User: What is the target, and where does the binder sit on it?

Model: It is a VRR-NUC domain-containing protein from a Verrucomicrobiaceae bacterium. The site consists mainly of two helices and a short strand near the end of the sequence. All structures and outcomes here come from computational prediction, not from experiments.

User: The target sequence is: MGPNPDKTMGTETEIQAAIRTLSRGNIRLFRNSSGLCECRGFPIHYGIPGKGGADLLGWTTVRIGPEHIGRAIAVFTSIEVKKPKEGPRENQEKWLTAVTVAGGIAGIAHSKYEAEQIISGF

The starting 90-residue minibinder, our first template, is: SREERIRKRLRKLAKQLKALLESKGKRGTPVYQNVLNLVRIMKNIGKGDYFPSALPGVYDVIKNIANKLRGDPEAVALLEEMMRLVKMLM

Computed backbone of the complex, before any changes:
């Protein structure tokens, strides 16, 4: 029995890989691994938002023009939570920088108040 | 090199801006959080750890902070110098 061309040509993994080639320039796409695991006897839904999240998440950076005035938009928001006086790891810094440079909301918060200031800085 | 000197200057200016806001009691404000992000960006630029294609976004970050701090000539002077230097890297 030869290979199943539909399975080979159209696997979800192959389709996702092709779509991820769009992740360049103003488009950033990331795999959203999600599912259910049992951790120490406790079920946990992982991924964003856990159950039901899309396979790829990210953003498209758009320069605002006159045609956008008055529209509501979702702004990509990424907050690293740390204990007081604790700083980010190097790859966390790079991620927060990438979000900021793309025009999103990013920061390190040690409290709810700091998170509010980060978001209000938009 | 000239590029390395520009990158080091950008990092220094961002730290000066942070210190300036701290000296004015601006910790705990939204614009202070913007400046913390700018310091992180300029640390990476100082290391040479950046993509040239990101520089227009960096310029926009600086410009937005300058607009928010437009009532503070000392802060604006630092930010305008940073904008000038980023343009030289572009």

Binder Met82, in helix 4, has no lasting target contact. What happens to affinity with Met82Gln?

Model: Predicted affinity holds steady. Glutamine makes no lasting contact either, probably because the position lies away from the interface. The template stays.

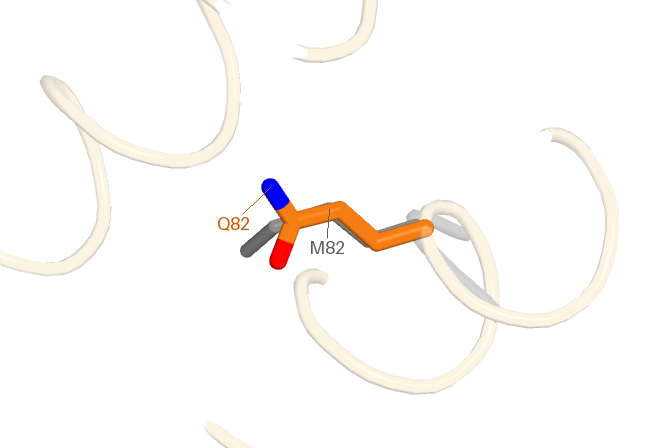
Met82Gln, with no target residue close enough to draw; close-ups show the old side chain in gray, the new in orange and target residues in blue. These views use one predicted model apiece and draw its polar contacts as dashes; some don't hold up in repeat predictions, and the text doesn't count them.

User: Binder Asp60, in helix 3, forms a salt bridge with target Arg63. Which binds more tightly, Asp60Glu or the template?

Model: Neither; their predictions look equivalent. Glutamate keeps the charge but loses the bridge, suggesting that this pairing contributes little. Asp60 stays.

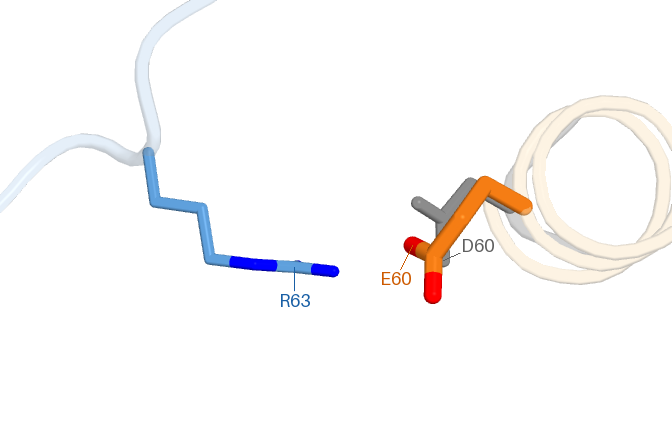
Asp60Glu with target Arg63.

User: Binder Ala54, in helix 3, grazes target Val101. Does Ala54Val strengthen the hold?

Model: No, predicted binding stays roughly where it was. Valine still only grazes Val101, so it seems to add little buried surface. Elsewhere, binder Arg40 gains contact with target Leu96, and binder Asp49 loses its salt bridge to target Lys94. The mutation is not kept.

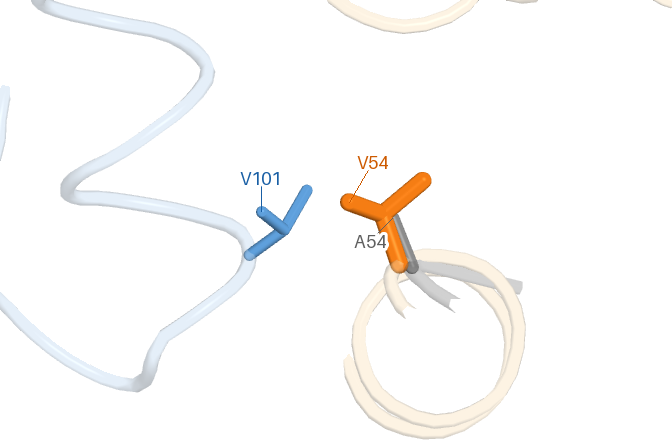
Ala54Val with target Val101.

User: Binder Lys43, in helix 2, forms a salt bridge with target Glu93. Is Lys43Arg a stronger or weaker binder?

Model: Neither; it is predicted to be on par with the template. Arginine, also long and positive, makes the same bridge. Lys43 stays.

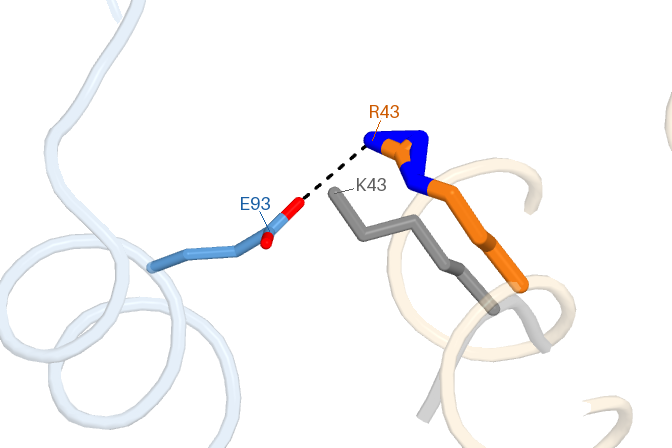
Lys43Arg with target Glu93.

User: Binder Pro30, early in helix 2, rests against target Gln117 and Ser120. How does Pro30Lys compare with the template?

Model: It probably underperforms. Lysine keeps both contacts and reaches target Gly121, while binder Asn34 stops packing against that glycine. Proline's rigid ring may help set the start of the helix in a way flexible lysine cannot. Pro30 stays.

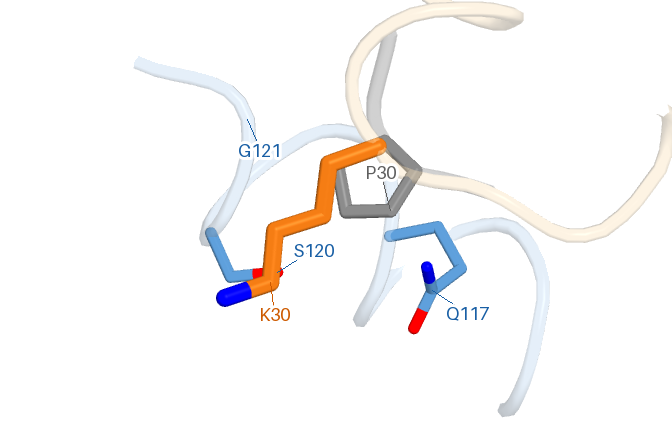
Pro30Lys with target Gln117, Ser120 and Gly121.

User: Binder Val61, in helix 3, lies against target Thr100. What does Val61Asn do to affinity?

Model: Predicted affinity falls. Asparagine only skims Thr100. Valine's nonpolar surface probably suits the threonine's methyl group better than a polar amide does, so the template stands.

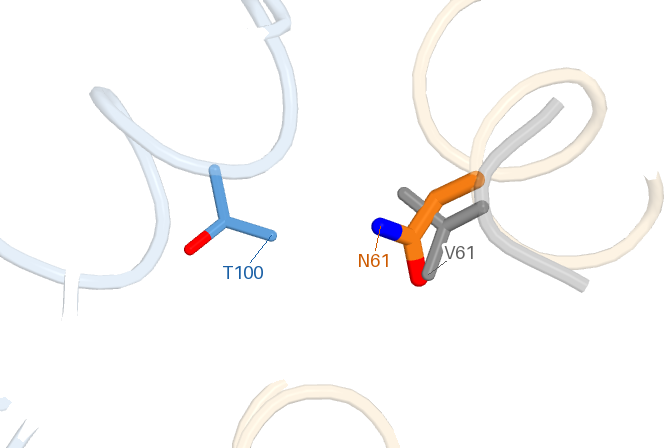
Val61Asn with target Thr100.

User: Back to binder Ala54, with its slight touch on target Val101. Which binds more tightly, Ala54Trp or the template?

Model: The Ala54Trp candidate, by prediction. Tryptophan lies across target Thr97, Ala98 and Val101, and binder Ile41 gains contact with Thr97. The broad ring probably covers a largely nonpolar patch that alanine and valine are too small to fill. This becomes the template.

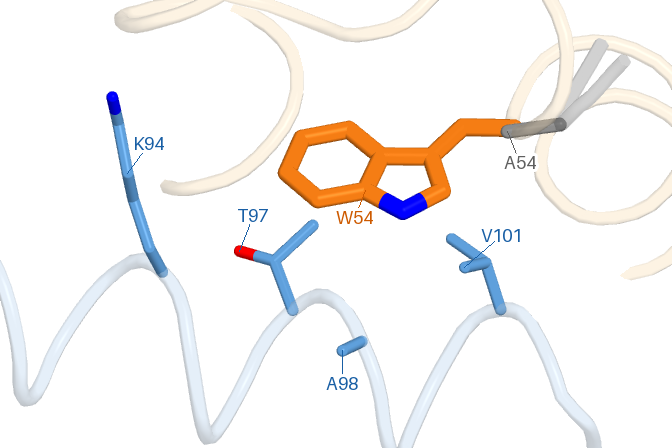
Ala54Trp with target Lys94, Thr97, Ala98 and Val101.

User: Binder Gly57, in helix 3, brushes target Val101. Does Gly57Thr strengthen the hold?

Model: No, predicted binding gets weaker. Threonine presses against Val101 and hydrogen-bonds to its backbone, but other contacts shift. Binder Arg40 trades target Ile108 for Leu96, binder Ile41 loses target Thr97, and binder Asp49 leaves the like-charged target Glu90. The added bulk may disturb how the helices seat, so Gly57 stays.

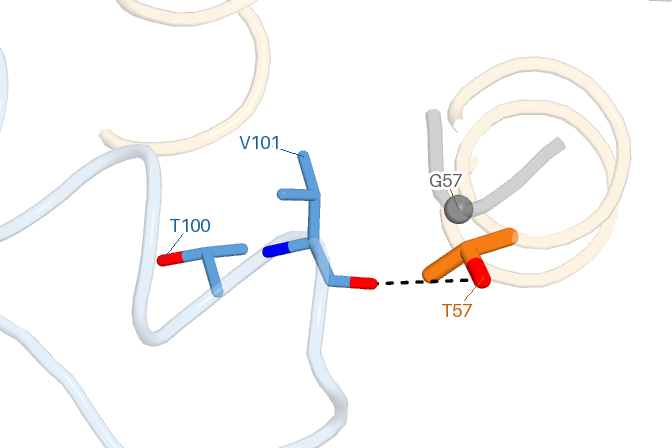
Gly57Thr with target Thr100 and Val101.

User: Binder Trp54 covers target Thr97, Ala98 and Val101. Is Trp54Phe stronger or weaker?

Model: Neither; the predictions are about level. Phenylalanine covers the same residues, suggesting that a large aromatic surface matters more than tryptophan specifically. The template keeps Trp54.

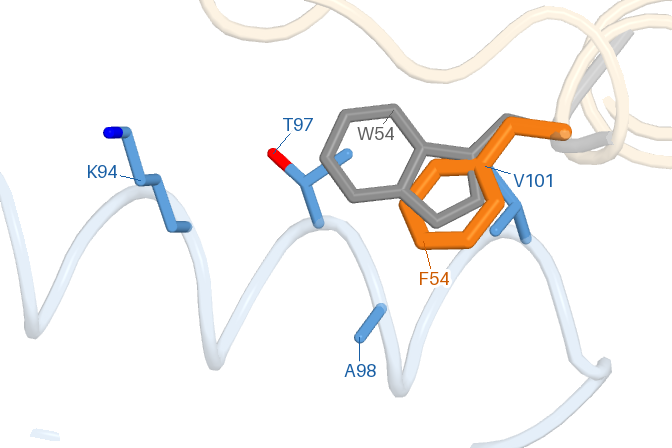
Trp54Phe with target Lys94, Thr97, Ala98 and Val101.

User: Binder Ser53, in helix 3, has no stable target contact. How does Ser53Glu fare?

Model: It probably matches the template. Glutamate finds no stable partner on the target, so its charge appears to add nothing. Ser53 stays.

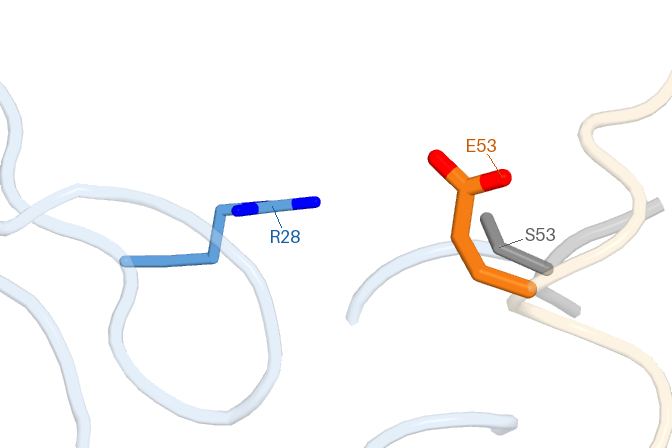
Ser53Glu with target Arg28.

User: Binder Asn44, in helix 2, lightly touches target Glu93 and Thr97. What happens to affinity with Asn44Phe?

Model: Predicted affinity rises. Phenylalanine nestles among target Glu90, Glu93, Lys94 and Thr97. Charged side chains have nonpolar stems, which probably make a bed for the ring. Binder Arg40 also gains a salt bridge to Glu93 and contact with target Leu96, while binder Lys47 pairs with Glu90. This candidate becomes the template.

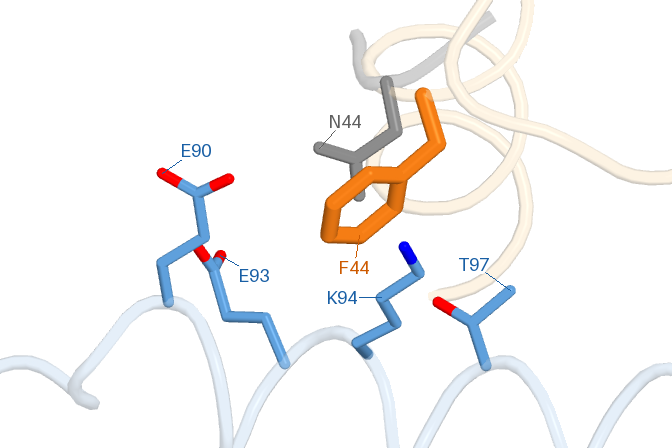
Asn44Phe with target Glu90, Glu93, Lys94 and Thr97.

User: Binder Lys43 still pairs with target Glu93. Which binds more tightly, Lys43Asn or the template?

Model: Neither, as far as the predictions can tell. Asparagine has no lasting target contact, and binder Ile41 picks up target Thr100. The bridge seems dispensable here, perhaps because binder Arg40 also pairs with Glu93. The template is unchanged.

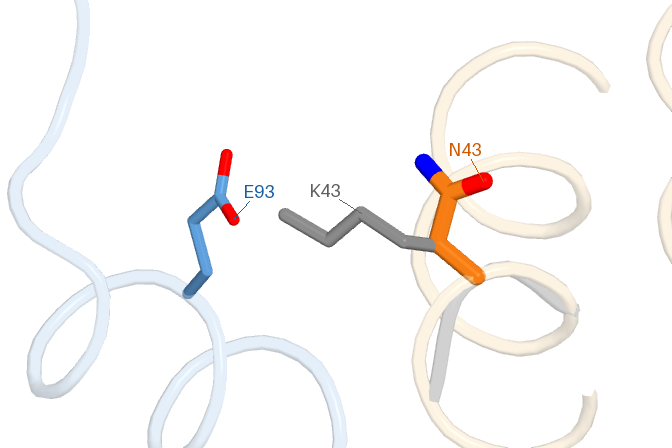
Lys43Asn with target Glu93.

User: Binder Ile41, in helix 2, sits against target Thr97 and Val101. Does Ile41Lys strengthen the hold?

Model: No, predicted binding gets far weaker. The candidate has no reliable modelled placement on the target, so its contacts cannot be read. Burying a charge in a nonpolar patch is a likely cause. Ile41 stays.

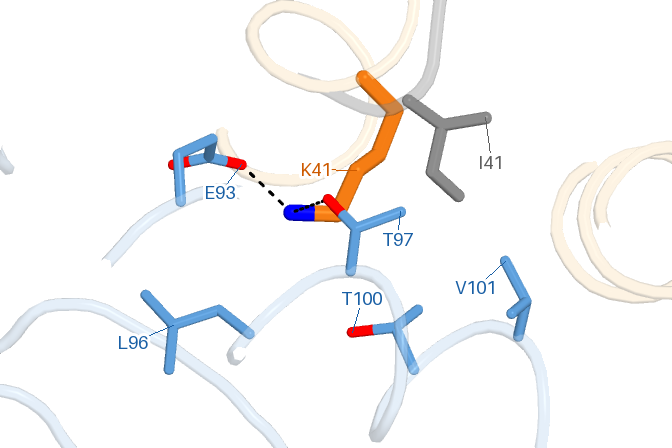
Ile41Lys with target Glu93, Leu96, Thr97, Thr100 and Val101.

User: Binder Arg40, in helix 2, lies along target Glu93, Leu96 and Ile108 and forms a salt bridge with Glu93. Is Arg40Tyr stronger or weaker?

Model: It is predicted to be weaker. Tyrosine keeps Leu96 and Ile108 and reaches target Pro88, but loses Glu93. Binder Asn37, Ile41 and Lys43 gain packing with target Leu96, Thr100 and Glu93, respectively, without making up the difference. Arginine probably fits because it combines a nonpolar stem with a positive tip, and it stays.

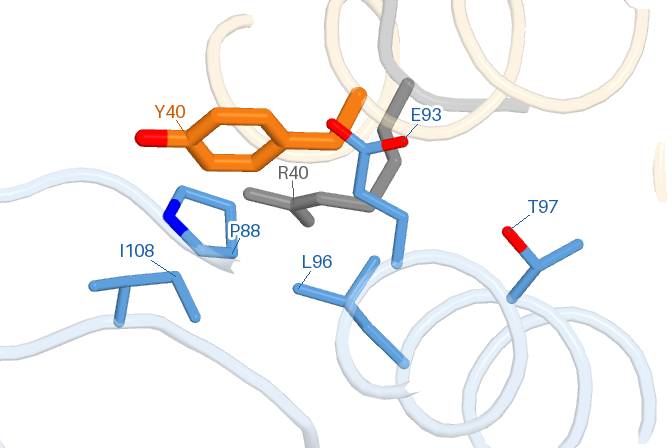
Arg40Tyr with target Pro88, Glu93, Leu96, Thr97 and Ile108.

User: Binder Asn34, in helix 2, rests on target Gly121 and hydrogen-bonds to its backbone. How does Asn34His compare with the template?

Model: It probably underperforms. Histidine keeps both interactions, while binder Pro30 shifts from target Ser120 to Gly121. These contacts do not clearly explain the drop. Asn34 stays.

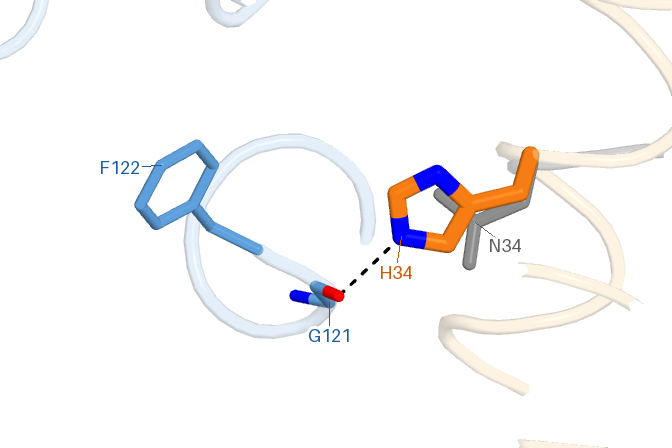
Asn34His with target Gly121 and Phe122.

User: Binder Asn37, in helix 2, hydrogen-bonds to the backbone of target Ala106. What does Asn37Trp do to affinity?

Model: Predicted affinity falls sharply. Tryptophan touches target Glu93, Leu96, Thr97, Thr100, Gly107 and Ile108 and hydrogen-bonds to the threonines, but the Ala106 bond is gone. Binder Arg40 gains target Pro88 but loses its packing with Glu93 and Leu96, and binder Ile41 loses target Val101. The ring probably crowds out well-fitted neighbors, so the template stands.

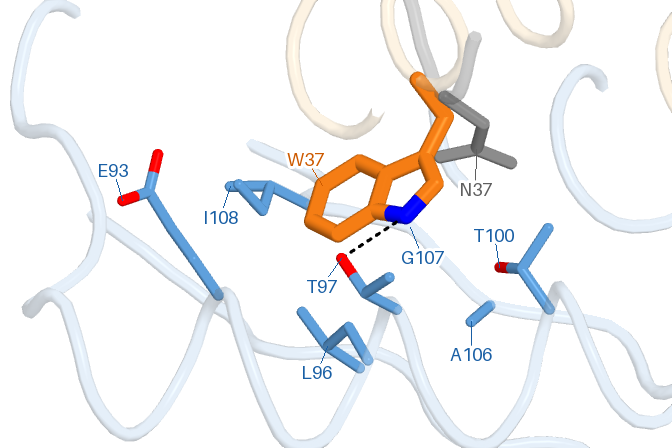
Asn37Trp with target Glu93, Leu96, Thr97, Thr100, Ala106, Gly107 and Ile108.

User: Binder Ile41 contacts target Thr97 and Val101 in the template. Which binds more tightly, Ile41Val or the template?

Model: Neither; they look equivalent in the predictions. Valine keeps both contacts and adds target Thr100. Unlike lysine, it preserves the branched, nonpolar character this spot seems to need. Ile41 stays.

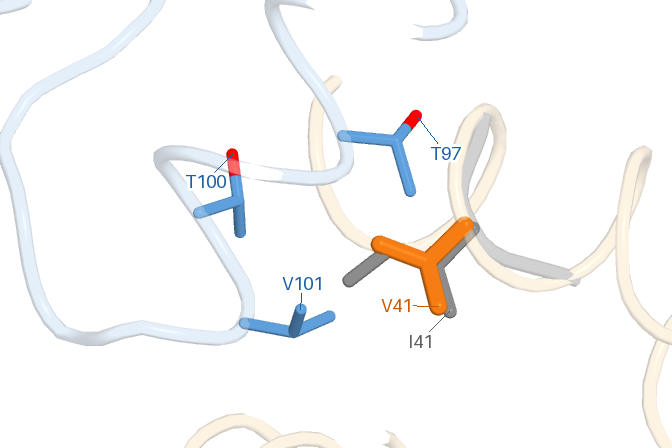
Ile41Val with target Thr97, Thr100 and Val101.

User: Binder Arg9, in helix 1, makes no persistent target contact. Does Arg9Glu strengthen the hold?

Model: No, predicted binding stays about the same. Glutamate makes no persistent contact either, so the charge reversal is probably too remote to matter. It is not kept.

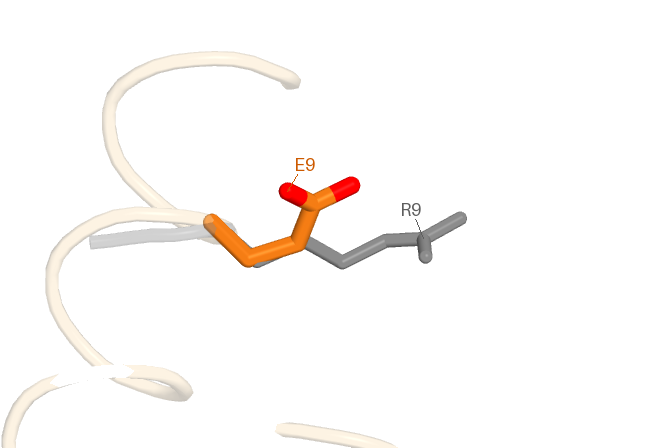
Arg9Glu, with no target residue close enough to draw.

User: Which design is best overall?

Model: The template carrying Ala54Trp and Asn44Phe. It is predicted to bind far better than the starting design, with a confidently modelled interface.

Its sequence is: SREERIRKRLRKLAKQLKALLESKGKRGTPVYQNVLNLVRIMKFIGKGDYFPSWLPGVYDVIKNIANKLRGDPEAVALLEEMMRLVKMLM

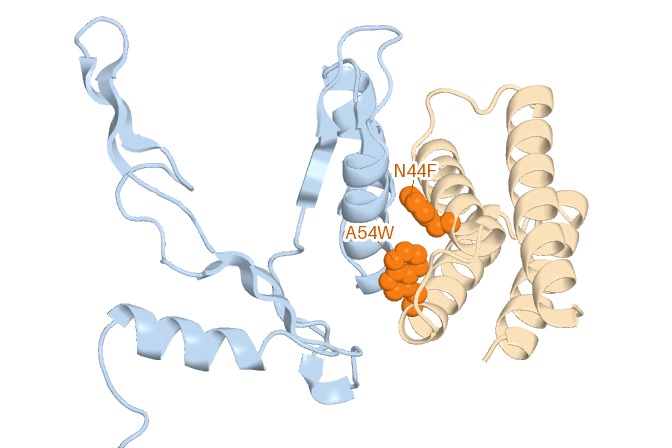
The final complex, with the target in pale blue, the binder in pale orange and the side chains that differ from the start as orange spheres.

User: What does this target want from a binder?

Model: The predictions favor nonpolar coverage of the target helix bearing Thr97 and Val101. On the binder, that means tryptophan or phenylalanine at 54, isoleucine or valine at 41, and phenylalanine at 44, reaching toward target Glu90 and Lys94.

Around that core, they favor binder Arg40 spanning target Glu93, Leu96 and Ile108, Asn37 and Asn34 bonding to the backbones of target Ala106 and Gly121, and Pro30 against target Gln117. Binder Gly57 is best left small and Val61 nonpolar. The salt bridges from binder positions 43 and 60 each appear optional, and the mutations at 9, 53 and 82 make little difference.

The predictions chiefly warn against a positive charge at binder position 41 and a bulky ring at 37. Extra contacts seem to help where there is room for them, and to hurt when they displace neighbors that already fit.